Recognizing a mixed helical surface on S-adenosylmethionine decarboxylase

A surface that mixes oily and charged side chains poses a double problem: a binder must cover the hydrocarbon without stranding the charges beside it. The site studied here, on S-adenosylmethionine decarboxylase from a viral metagenome, was such a surface, largely helical, with isoleucines and a phenylalanine among acidic, basic and amide groups. All structures and binding effects described here were computed, not measured.

Target sequence: MNSSHPIITKGTHIILDLKEIENNEILKYEKDIREILDIISIEFKLNVVGRIIHQFEPFGVTGVYVLSESHLSIHTFVEEKKIAMDLYTCKDFDENERLITFIKNIFNPCVCDYKIIDR

Starting minibinder of 66 residues: NESHEILRALLRLRRALQRMRKALEEAGAGGDENRDLWEALERAEEAFRALFRAFVRFRDAENANQ

Predicted complex (target, then binder):
Amino acid sequence: MNSSHPIITKGTHIILDLKEIENNEILKYEKDIREILDIISIEFKLNVVGRIIHQFEPFGVTGVYVLSESHLSIHTFVEEKKIAMDLYTCKDFDENERLITFIKNIFNPCVCDYKIIDR
Amino acid sequence: NESHEILRALLRLRRALQRMRKALEEAGAGGDENRDLWEALERAEEAFRALFRAFVRFRDAENANQ
């Protein structure tokens, strides 16, 4: 890299939509979603420095984890049997496909749409 | 189905491990008198991670056979 004044930051942004989730019970309550996000964070060595998780009534969850260099978010849509997730990392994260597969096998959707965006 | 029940049980197990960790932290368990319990907890937490990875692989293989 030349000695130019711009700092080049590489990162990967995964946008993930899980649909037709048969077991929508695990989408309802923050305690299950918190455990799942913590499991994902530990498995993929994401350093969590803050958590905000909101429980909607009668059910549904929005969670945002602040990572030391990025974030992870989730929104559950219980009646629609859907989840919207995104994960941004600020360094070369070469486990994108394993991460997506891991999440898929937690929620077991019939449809998984995703984008992987280099930033 | 049965893999939903396994996932539910795994989440309950994770919460129990977290409860134990929190209790040890609140007890101020930095001294030698609690070393064996801390080491056992750490082994249990690693075993849980291995068990959860095995569950993910089991579900992945199940879906590939459908």

The binder's first helix laid Leu11 against target Asp32 and Ile36, while its Arg14 and Arg15 paired with nearby carboxylates. Its second helix brought Phe48, Phe52 and Val56 to the target's nonpolar side chains, and Arg59, Asp60 and Asn63 to the region of target Asn105. A script chose the mutations, all in the binder, and each round began from the best design so far, called the parent sequence.

In round 1, L11Q, R15Y and F52M gave far weaker predicted binding than the parent sequence. No reliable pose emerged. Leu11 had touched target Asp32 and Ile36, Arg15 had paired with Asp32, and Phe52 had covered Ile39, Phe102 and Ile106, so nonpolar and ionic contacts were disturbed together.

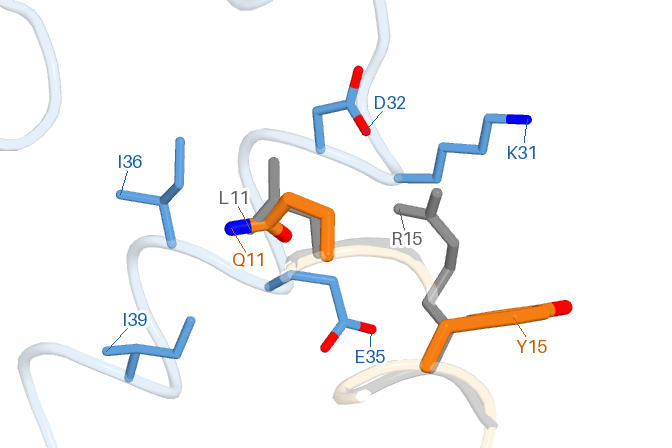
L11Q and R15Y laid onto the parent pose near target Asp32 and Ile36, with old side chains gray, new ones orange and target residues blue. Throughout, dashed lines are the polar contacts of just the one model drawn; the discussion ignores those that don't recur across predictions.

Benchmarked against the parent sequence, the H4Q, R49W and R53Y variant ranked far lower for predicted binding. Gln4 added a hydrogen bond to target Asn23, and Trp49 reached Glu43 and Phe102, but Tyr53 gave up the salt bridge to Glu43. The pose shifted, and binder Arg14 traded Glu35 and Asp38 for Glu43. The new contacts apparently did not repay the rearrangement.

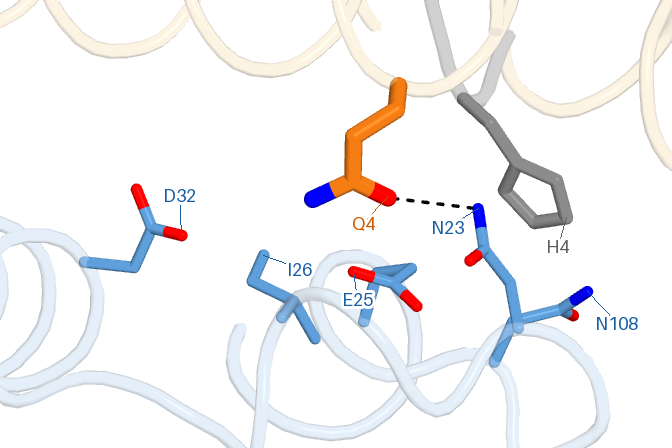
H4Q near target Asn23, Glu25 and Ile26.

Round 3 examined L11P, R15Y and R59P, which greatly diminished predicted binding. The complex could not be modelled with confidence. Proline lacks a backbone amide hydrogen and probably disrupted both helices, besides removing the hydrogen bonds from Arg59 to the backbone of target Asn105 and Ile106.

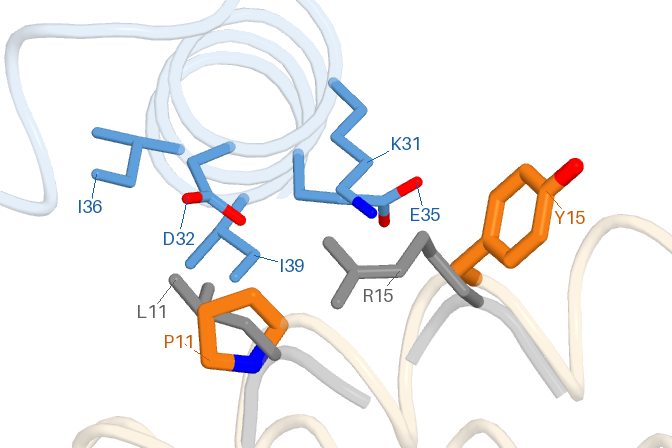
L11P and R15Y laid onto the parent pose near target Lys31, Asp32 and Ile36.

With L7K, L11I and R53N, the modelled hold on the target became much looser. The binder's placement was uncertain. A charge replaced the leucine that had met target Ile26, a side chain branched near the backbone replaced Leu11, and asparagine could not sustain a salt bridge to Glu43. Any of these might have contributed.

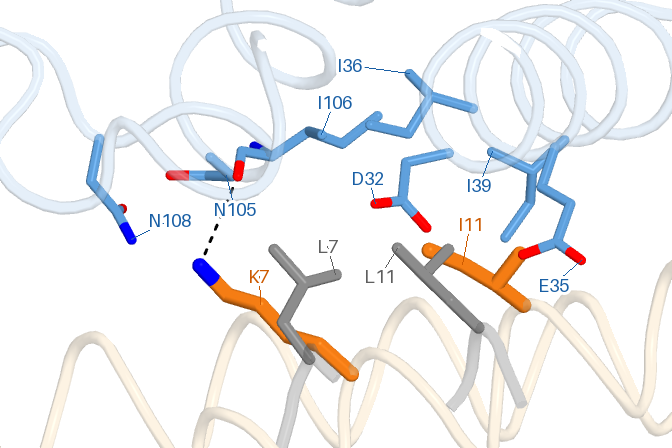
L11I and L7K with target Asp32, Ile36 and Ile106.

The combination R8E, R14K and R53Y was predicted to bind far more weakly than the parent sequence. No dependable pose was found. Arg8 had only grazed target Glu25, but Arg14 had bridged Glu35 and Asp38, and Arg53 had paired with Glu43. Removing positive charge plausibly suited this acidic face poorly.

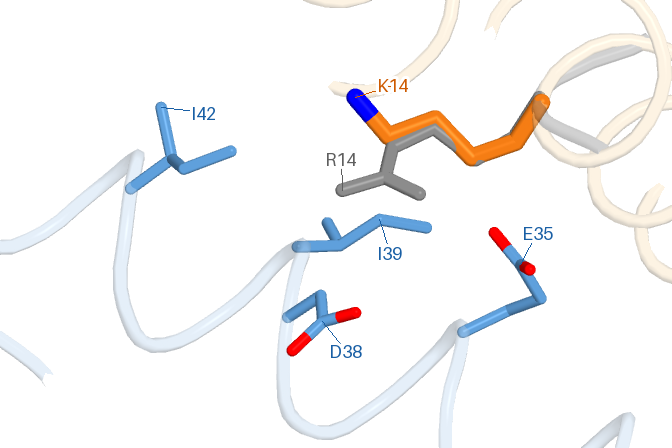
R14K laid onto the parent pose near target Glu35, Asp38 and Ile39.

Set against the parent sequence, F52N, V56Q and R59T ranked far lower in predicted binding. The model settled on no clear arrangement. Phe52 and Val56 had both covered target Phe102, where polar amides would be poorly compensated for shedding water, and threonine lacked the reach of Arg59.

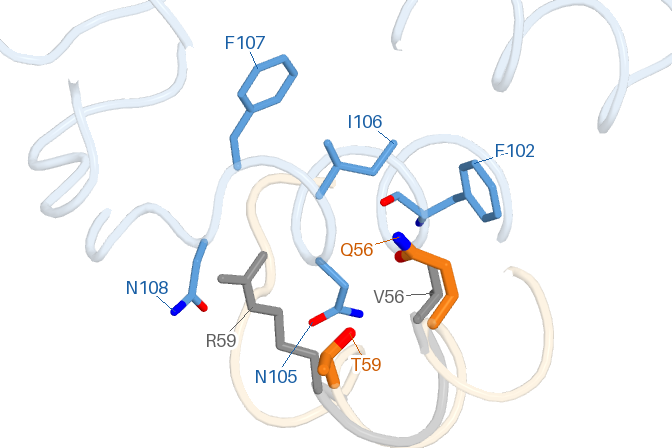
R59T and V56Q laid onto the parent pose near target Phe102, Asn105 and Ile106.

Round 7 tested R8M, F52Y and R59K, and computed binding fell sharply. Again there was no trustworthy pose. Tyrosine would bring a hydroxyl toward target Ile39, Phe102 and Ile106, while lysine offers fewer hydrogen-bonding directions than arginine. Seemingly conservative exchanges may therefore have been costly, although neither was tested alone.

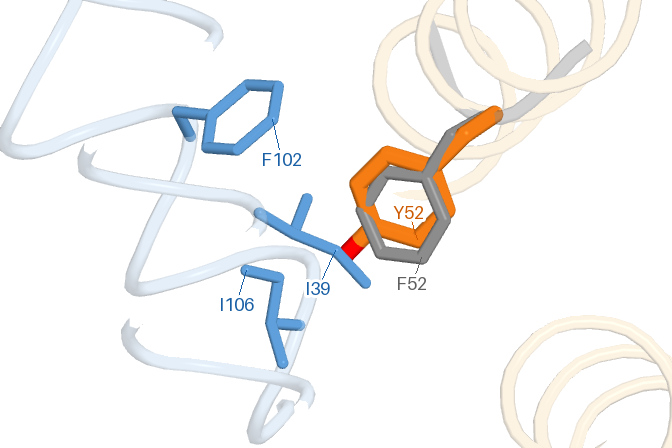
F52Y laid onto the parent pose among target Ile39, Phe102 and Ile106.

Introducing R15K, F48K and F52I greatly loosened the predicted hold. The binder adopted a different pose. Lys15 had no lasting contact, Lys48 left target Ile39 for a salt bridge with Glu35, and Ile52 met Glu35 and Ile39 without reaching Phe102 or Ile106. The phenylalanines may have helped fix the original orientation.

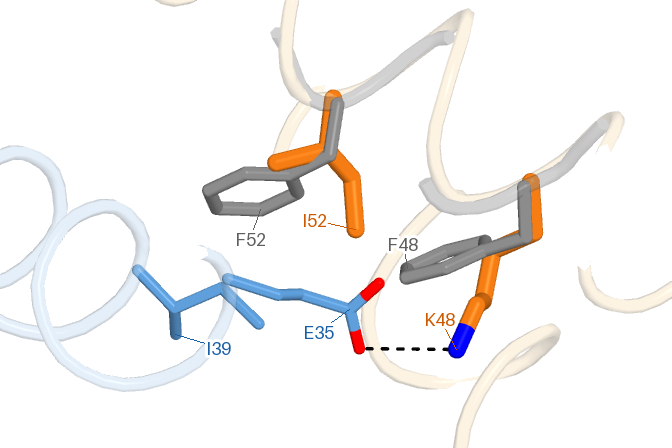
F52I and F48K near target Glu35 and Ile39, with the old binder laid onto the new pose.

In round 9, H4P, Q18R and R49M gave stronger predicted binding than the parent sequence. Arg49 had scarcely reached target Ile42, whereas the flexible, nonpolar Met49 lay across Ile39, Ile42 and Glu43. Arg18 turned a glancing contact with Glu35 into a salt bridge, despite lying against the like-charged Arg34, and Pro4 stayed beside Asn23. Binder Arg15 gained a hydrogen bond to the backbone of target Lys31, while Arg14 lost its bridge to Asp38. The added packing and pairing were both plausible causes, and all three mutations entered the parent sequence.

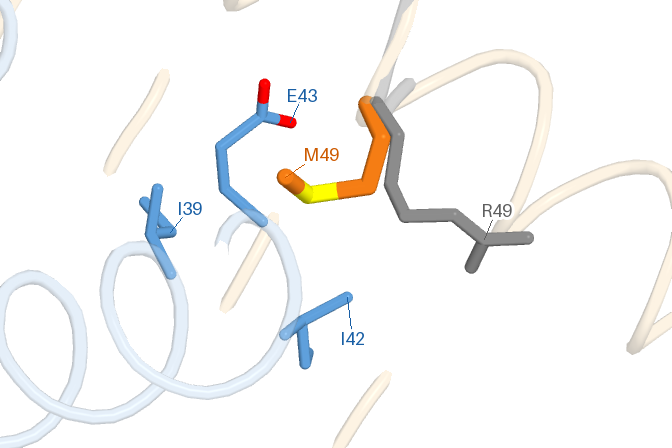
R49M beside target Ile39, Ile42 and Glu43.

Compared with this new parent, the R15Y, F52W and D60T variant ranked far lower for predicted binding. Tyr15 replaced the salt bridge to target Asp32 with hydrogen bonds, and Thr60 still bonded to Asn105. Trp52 kept the partners of phenylalanine, but binder Leu11 lost Ile36 and Met49 lost Ile39, suggesting that bulkier rings disturbed the surrounding fit.

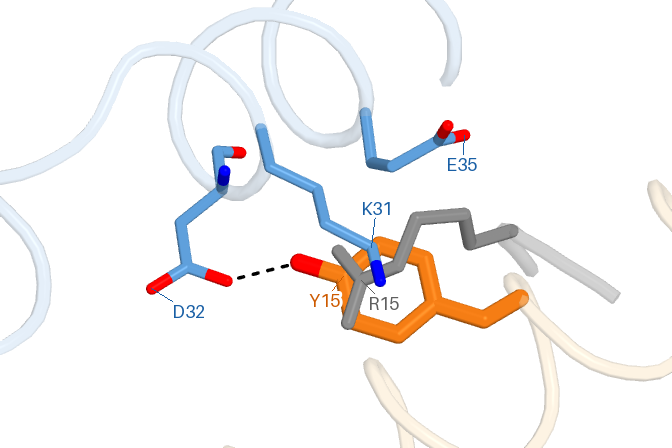
R15Y beside target Lys31, Asp32 and Glu35.

Next came L11V, R14Q and D60M, which strongly reduced predicted binding. Val11 retained target Asp32 and Ile36 and added Glu35. Gln14, however, lost Glu35, and Met60 touched Thr101 and Asn105 without the hydrogen bond that aspartate had made. Extra surface contact was apparently a poor exchange for polar complementarity.

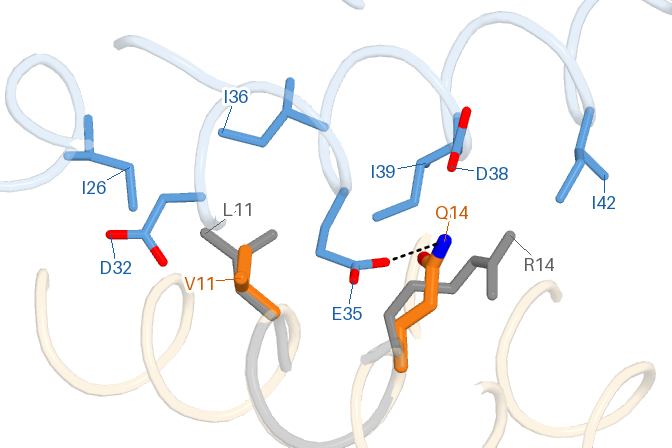
L11V and R14Q near target Asp32, Glu35, Ile36 and Ile39.

The mutations L11Y, D60Q and N63H left the modelled grip much looser. Tyr11 exchanged target Asp32 for Ile39 while keeping Ile36, Gln60 touched Asn105 but no longer hydrogen-bonded to it, and His63 preserved the bond to Asn108. These modest differences did not fully explain so large a decline.

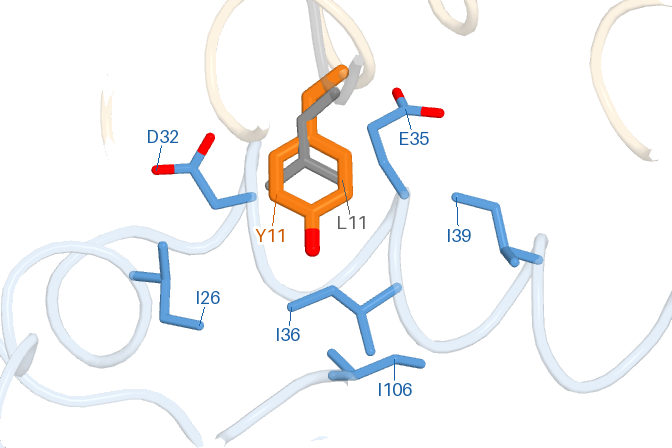
L11Y near target Asp32, Ile36 and Ile39.

Relative to the parent sequence, F48H, R53S and R59K made predicted binding far weaker. His48 only brushed target Ile39, Ser53 reduced the salt bridge with Glu43 to a hydrogen bond, and Lys59 lost the backbone bonds to Asn105 and Ile106. Binder Phe52 also left Phe102. A new bridge from Arg18 to target Asp38 evidently did not compensate.

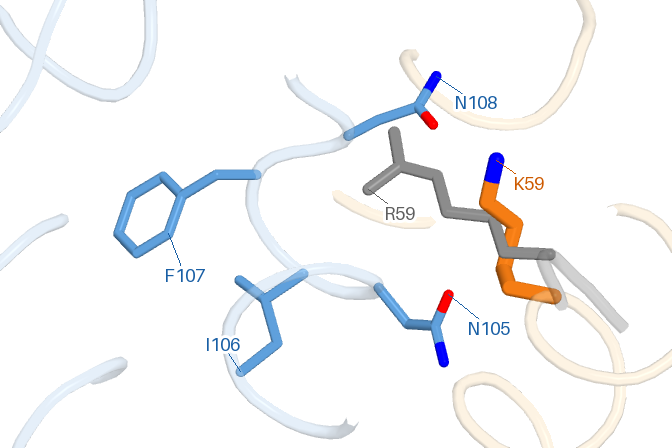
R59K near target Asn105, Ile106 and Asn108.

In round 14, the R15K, F48Y and M49I variant ranked far below the parent sequence in predicted binding. Its pose could not be established. Lysine kept the charge of Arg15 but perhaps could not engage both target Asp32 and the Lys31 backbone, while the other mutations altered side chains that had covered Ile39.

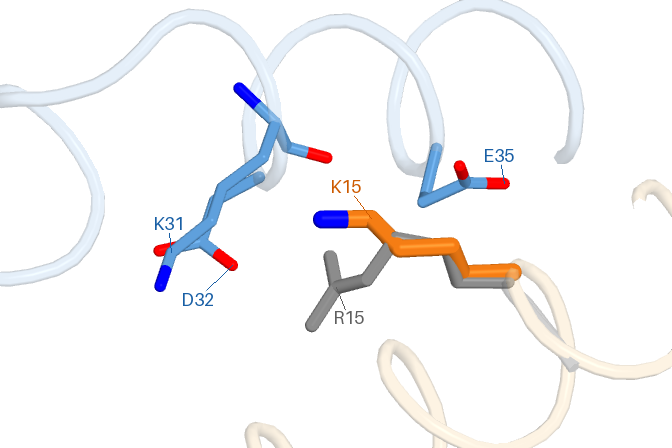
R15K laid onto the parent pose near target Lys31, Asp32 and Glu35.

When P4L, L11F and F48M were examined, computed binding was greatly diminished. Leu4 moved from target Asn23 to Glu25 and Ile26, and Phe11 extended to Glu35 and Ile39. Met48, though, made no persistent contact, binder Leu7 lost Ile26, and Arg15 lost its backbone hydrogen bond. Even with new salt bridges from Arg14 and Arg15, broader contact did not seem to mean a better fit.

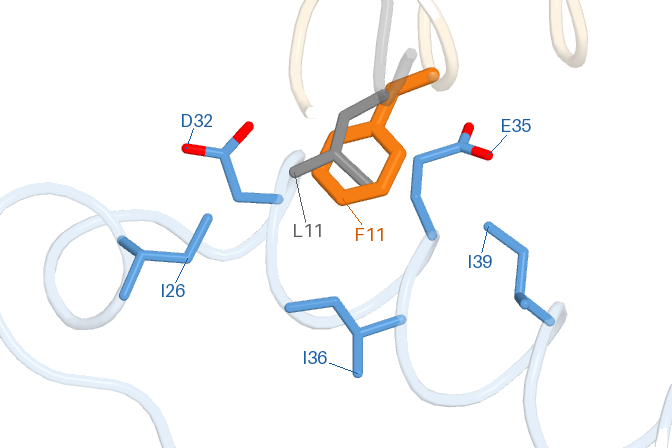
L11F among target Asp32, Glu35, Ile36 and Ile39.

With L11A, R18G and R59E, the expected hold was far looser. No credible pose resulted. Alanine offered little surface to target Ile36, glycine removed the bridge to Glu35 and tends to destabilize helices, and glutamate could not donate the hydrogen bonds that Arg59 had made to the target backbone.

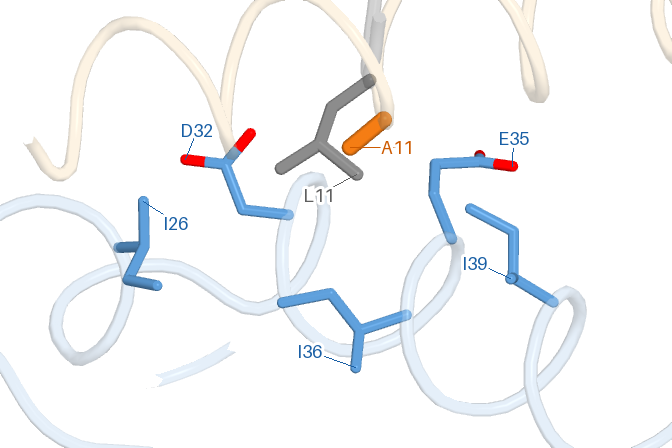
L11A laid onto the parent pose near target Asp32 and Ile36.

The set P4L, L7V and R18A was predicted to bind more weakly than the parent sequence. Leu4 stayed at target Asn23, but the shorter Val7 lost Ile26, and Ala18 lost Arg34 and Glu35. Binder Arg14 recovered its bridge to Asp38, which may have softened the decline, a milder one than in the preceding round.

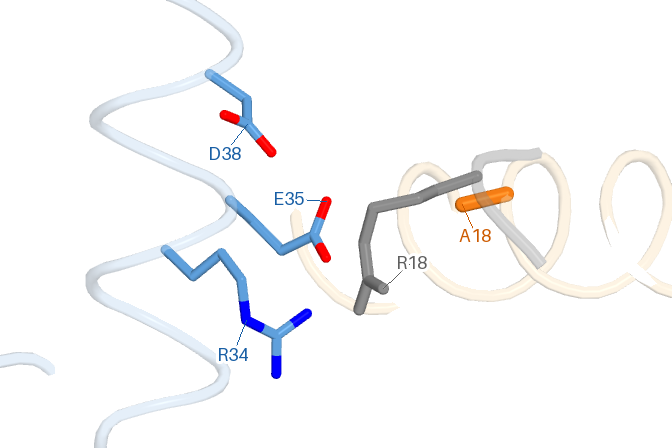
R18A near target Arg34, Glu35 and Asp38.

Judged against the parent sequence, the P4N, R43E and V56I variant ranked higher for predicted binding. Asn4 remained beside target Asn23, and binder position 43 had no stable contact before or after. Ile56 kept valine's contacts with target Phe102 and Asn105 and also reached Ile106. Its extra carbon offered the simplest explanation, although indirect effects of the other mutations could not be excluded. All three were carried forward.

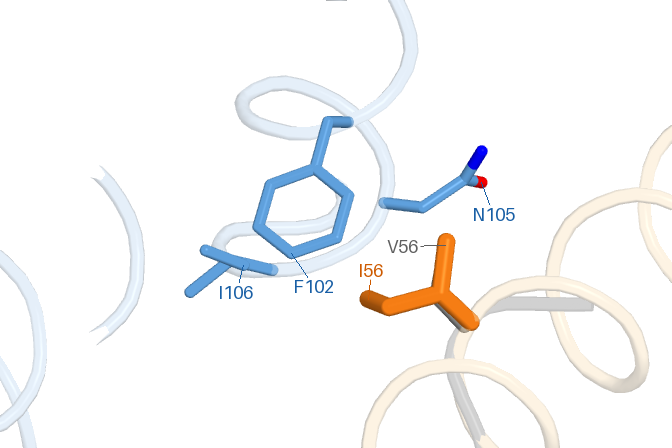
V56I beside target Phe102, Asn105 and Ile106.

Round 19 examined M49I, F52W and N63T, and predicted binding dropped steeply. Ile49 merely skimmed target Ile42, where methionine had spanned Ile39, Ile42 and Glu43, and Thr63 lost the hydrogen bonds to Asn105 and Asn108. Trp52 again kept its partners while other contacts thinned, this time at binder Arg53 and Asp60, which was consistent with crowding.

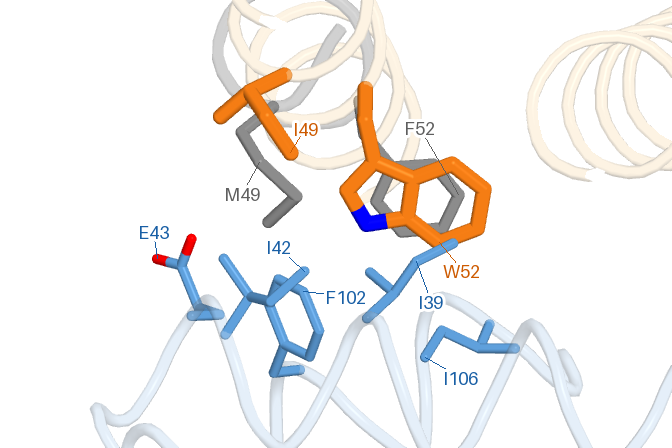
F52W and M49I near target Ile39, Ile42, Phe102 and Ile106.

The best design was thus that of round 18, which differed from the start by H4N, Q18R, R43E, R49M and V56I. It was predicted to bind better than the starting design, through a confidently modelled interface.

Final sequence: NESNEILRALLRLRRALRRMRKALEEAGAGGDENRDLWEALEEAEEAFMALFRAFIRFRDAENANQ

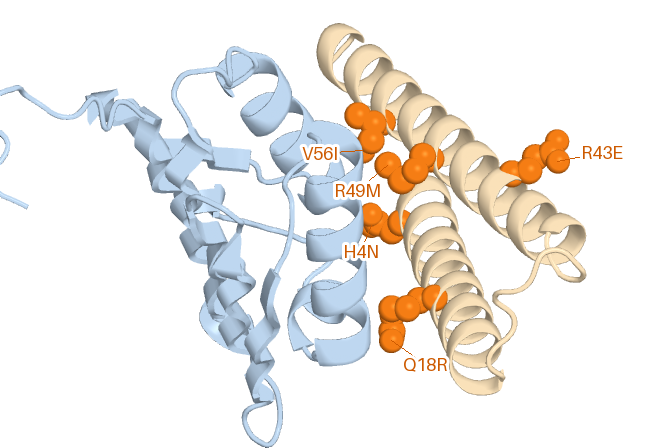
The final complex, with the target pale blue, the binder pale orange and side chains that differ from the start as orange spheres.

Because mutations always came in groups, the preferences of single positions remained inferences. The predictions favored a closely fitted nonpolar center: binder Leu11 against target Ile36, Phe48 and Phe52 over Ile39, a long, flexible Met49 extending to Ile42, and Phe52 with Ile56 covering Phe102 and Ile106. Around it they favored binder arginines at 14, 15, 18 and 53, facing target Asp32, Glu35 and Glu43, and hydrogen bonds from Arg59, Asp60 and Asn63 to the stretch from Asn105 to Asn108. Binder position 4 appeared more tolerant. The changes to avoid, by these predictions, were polar groups or larger rings in the center, lysine or neutral residues in place of the interface arginines, proline within the helices, and the loss of hydrogen bonds around target Asn105.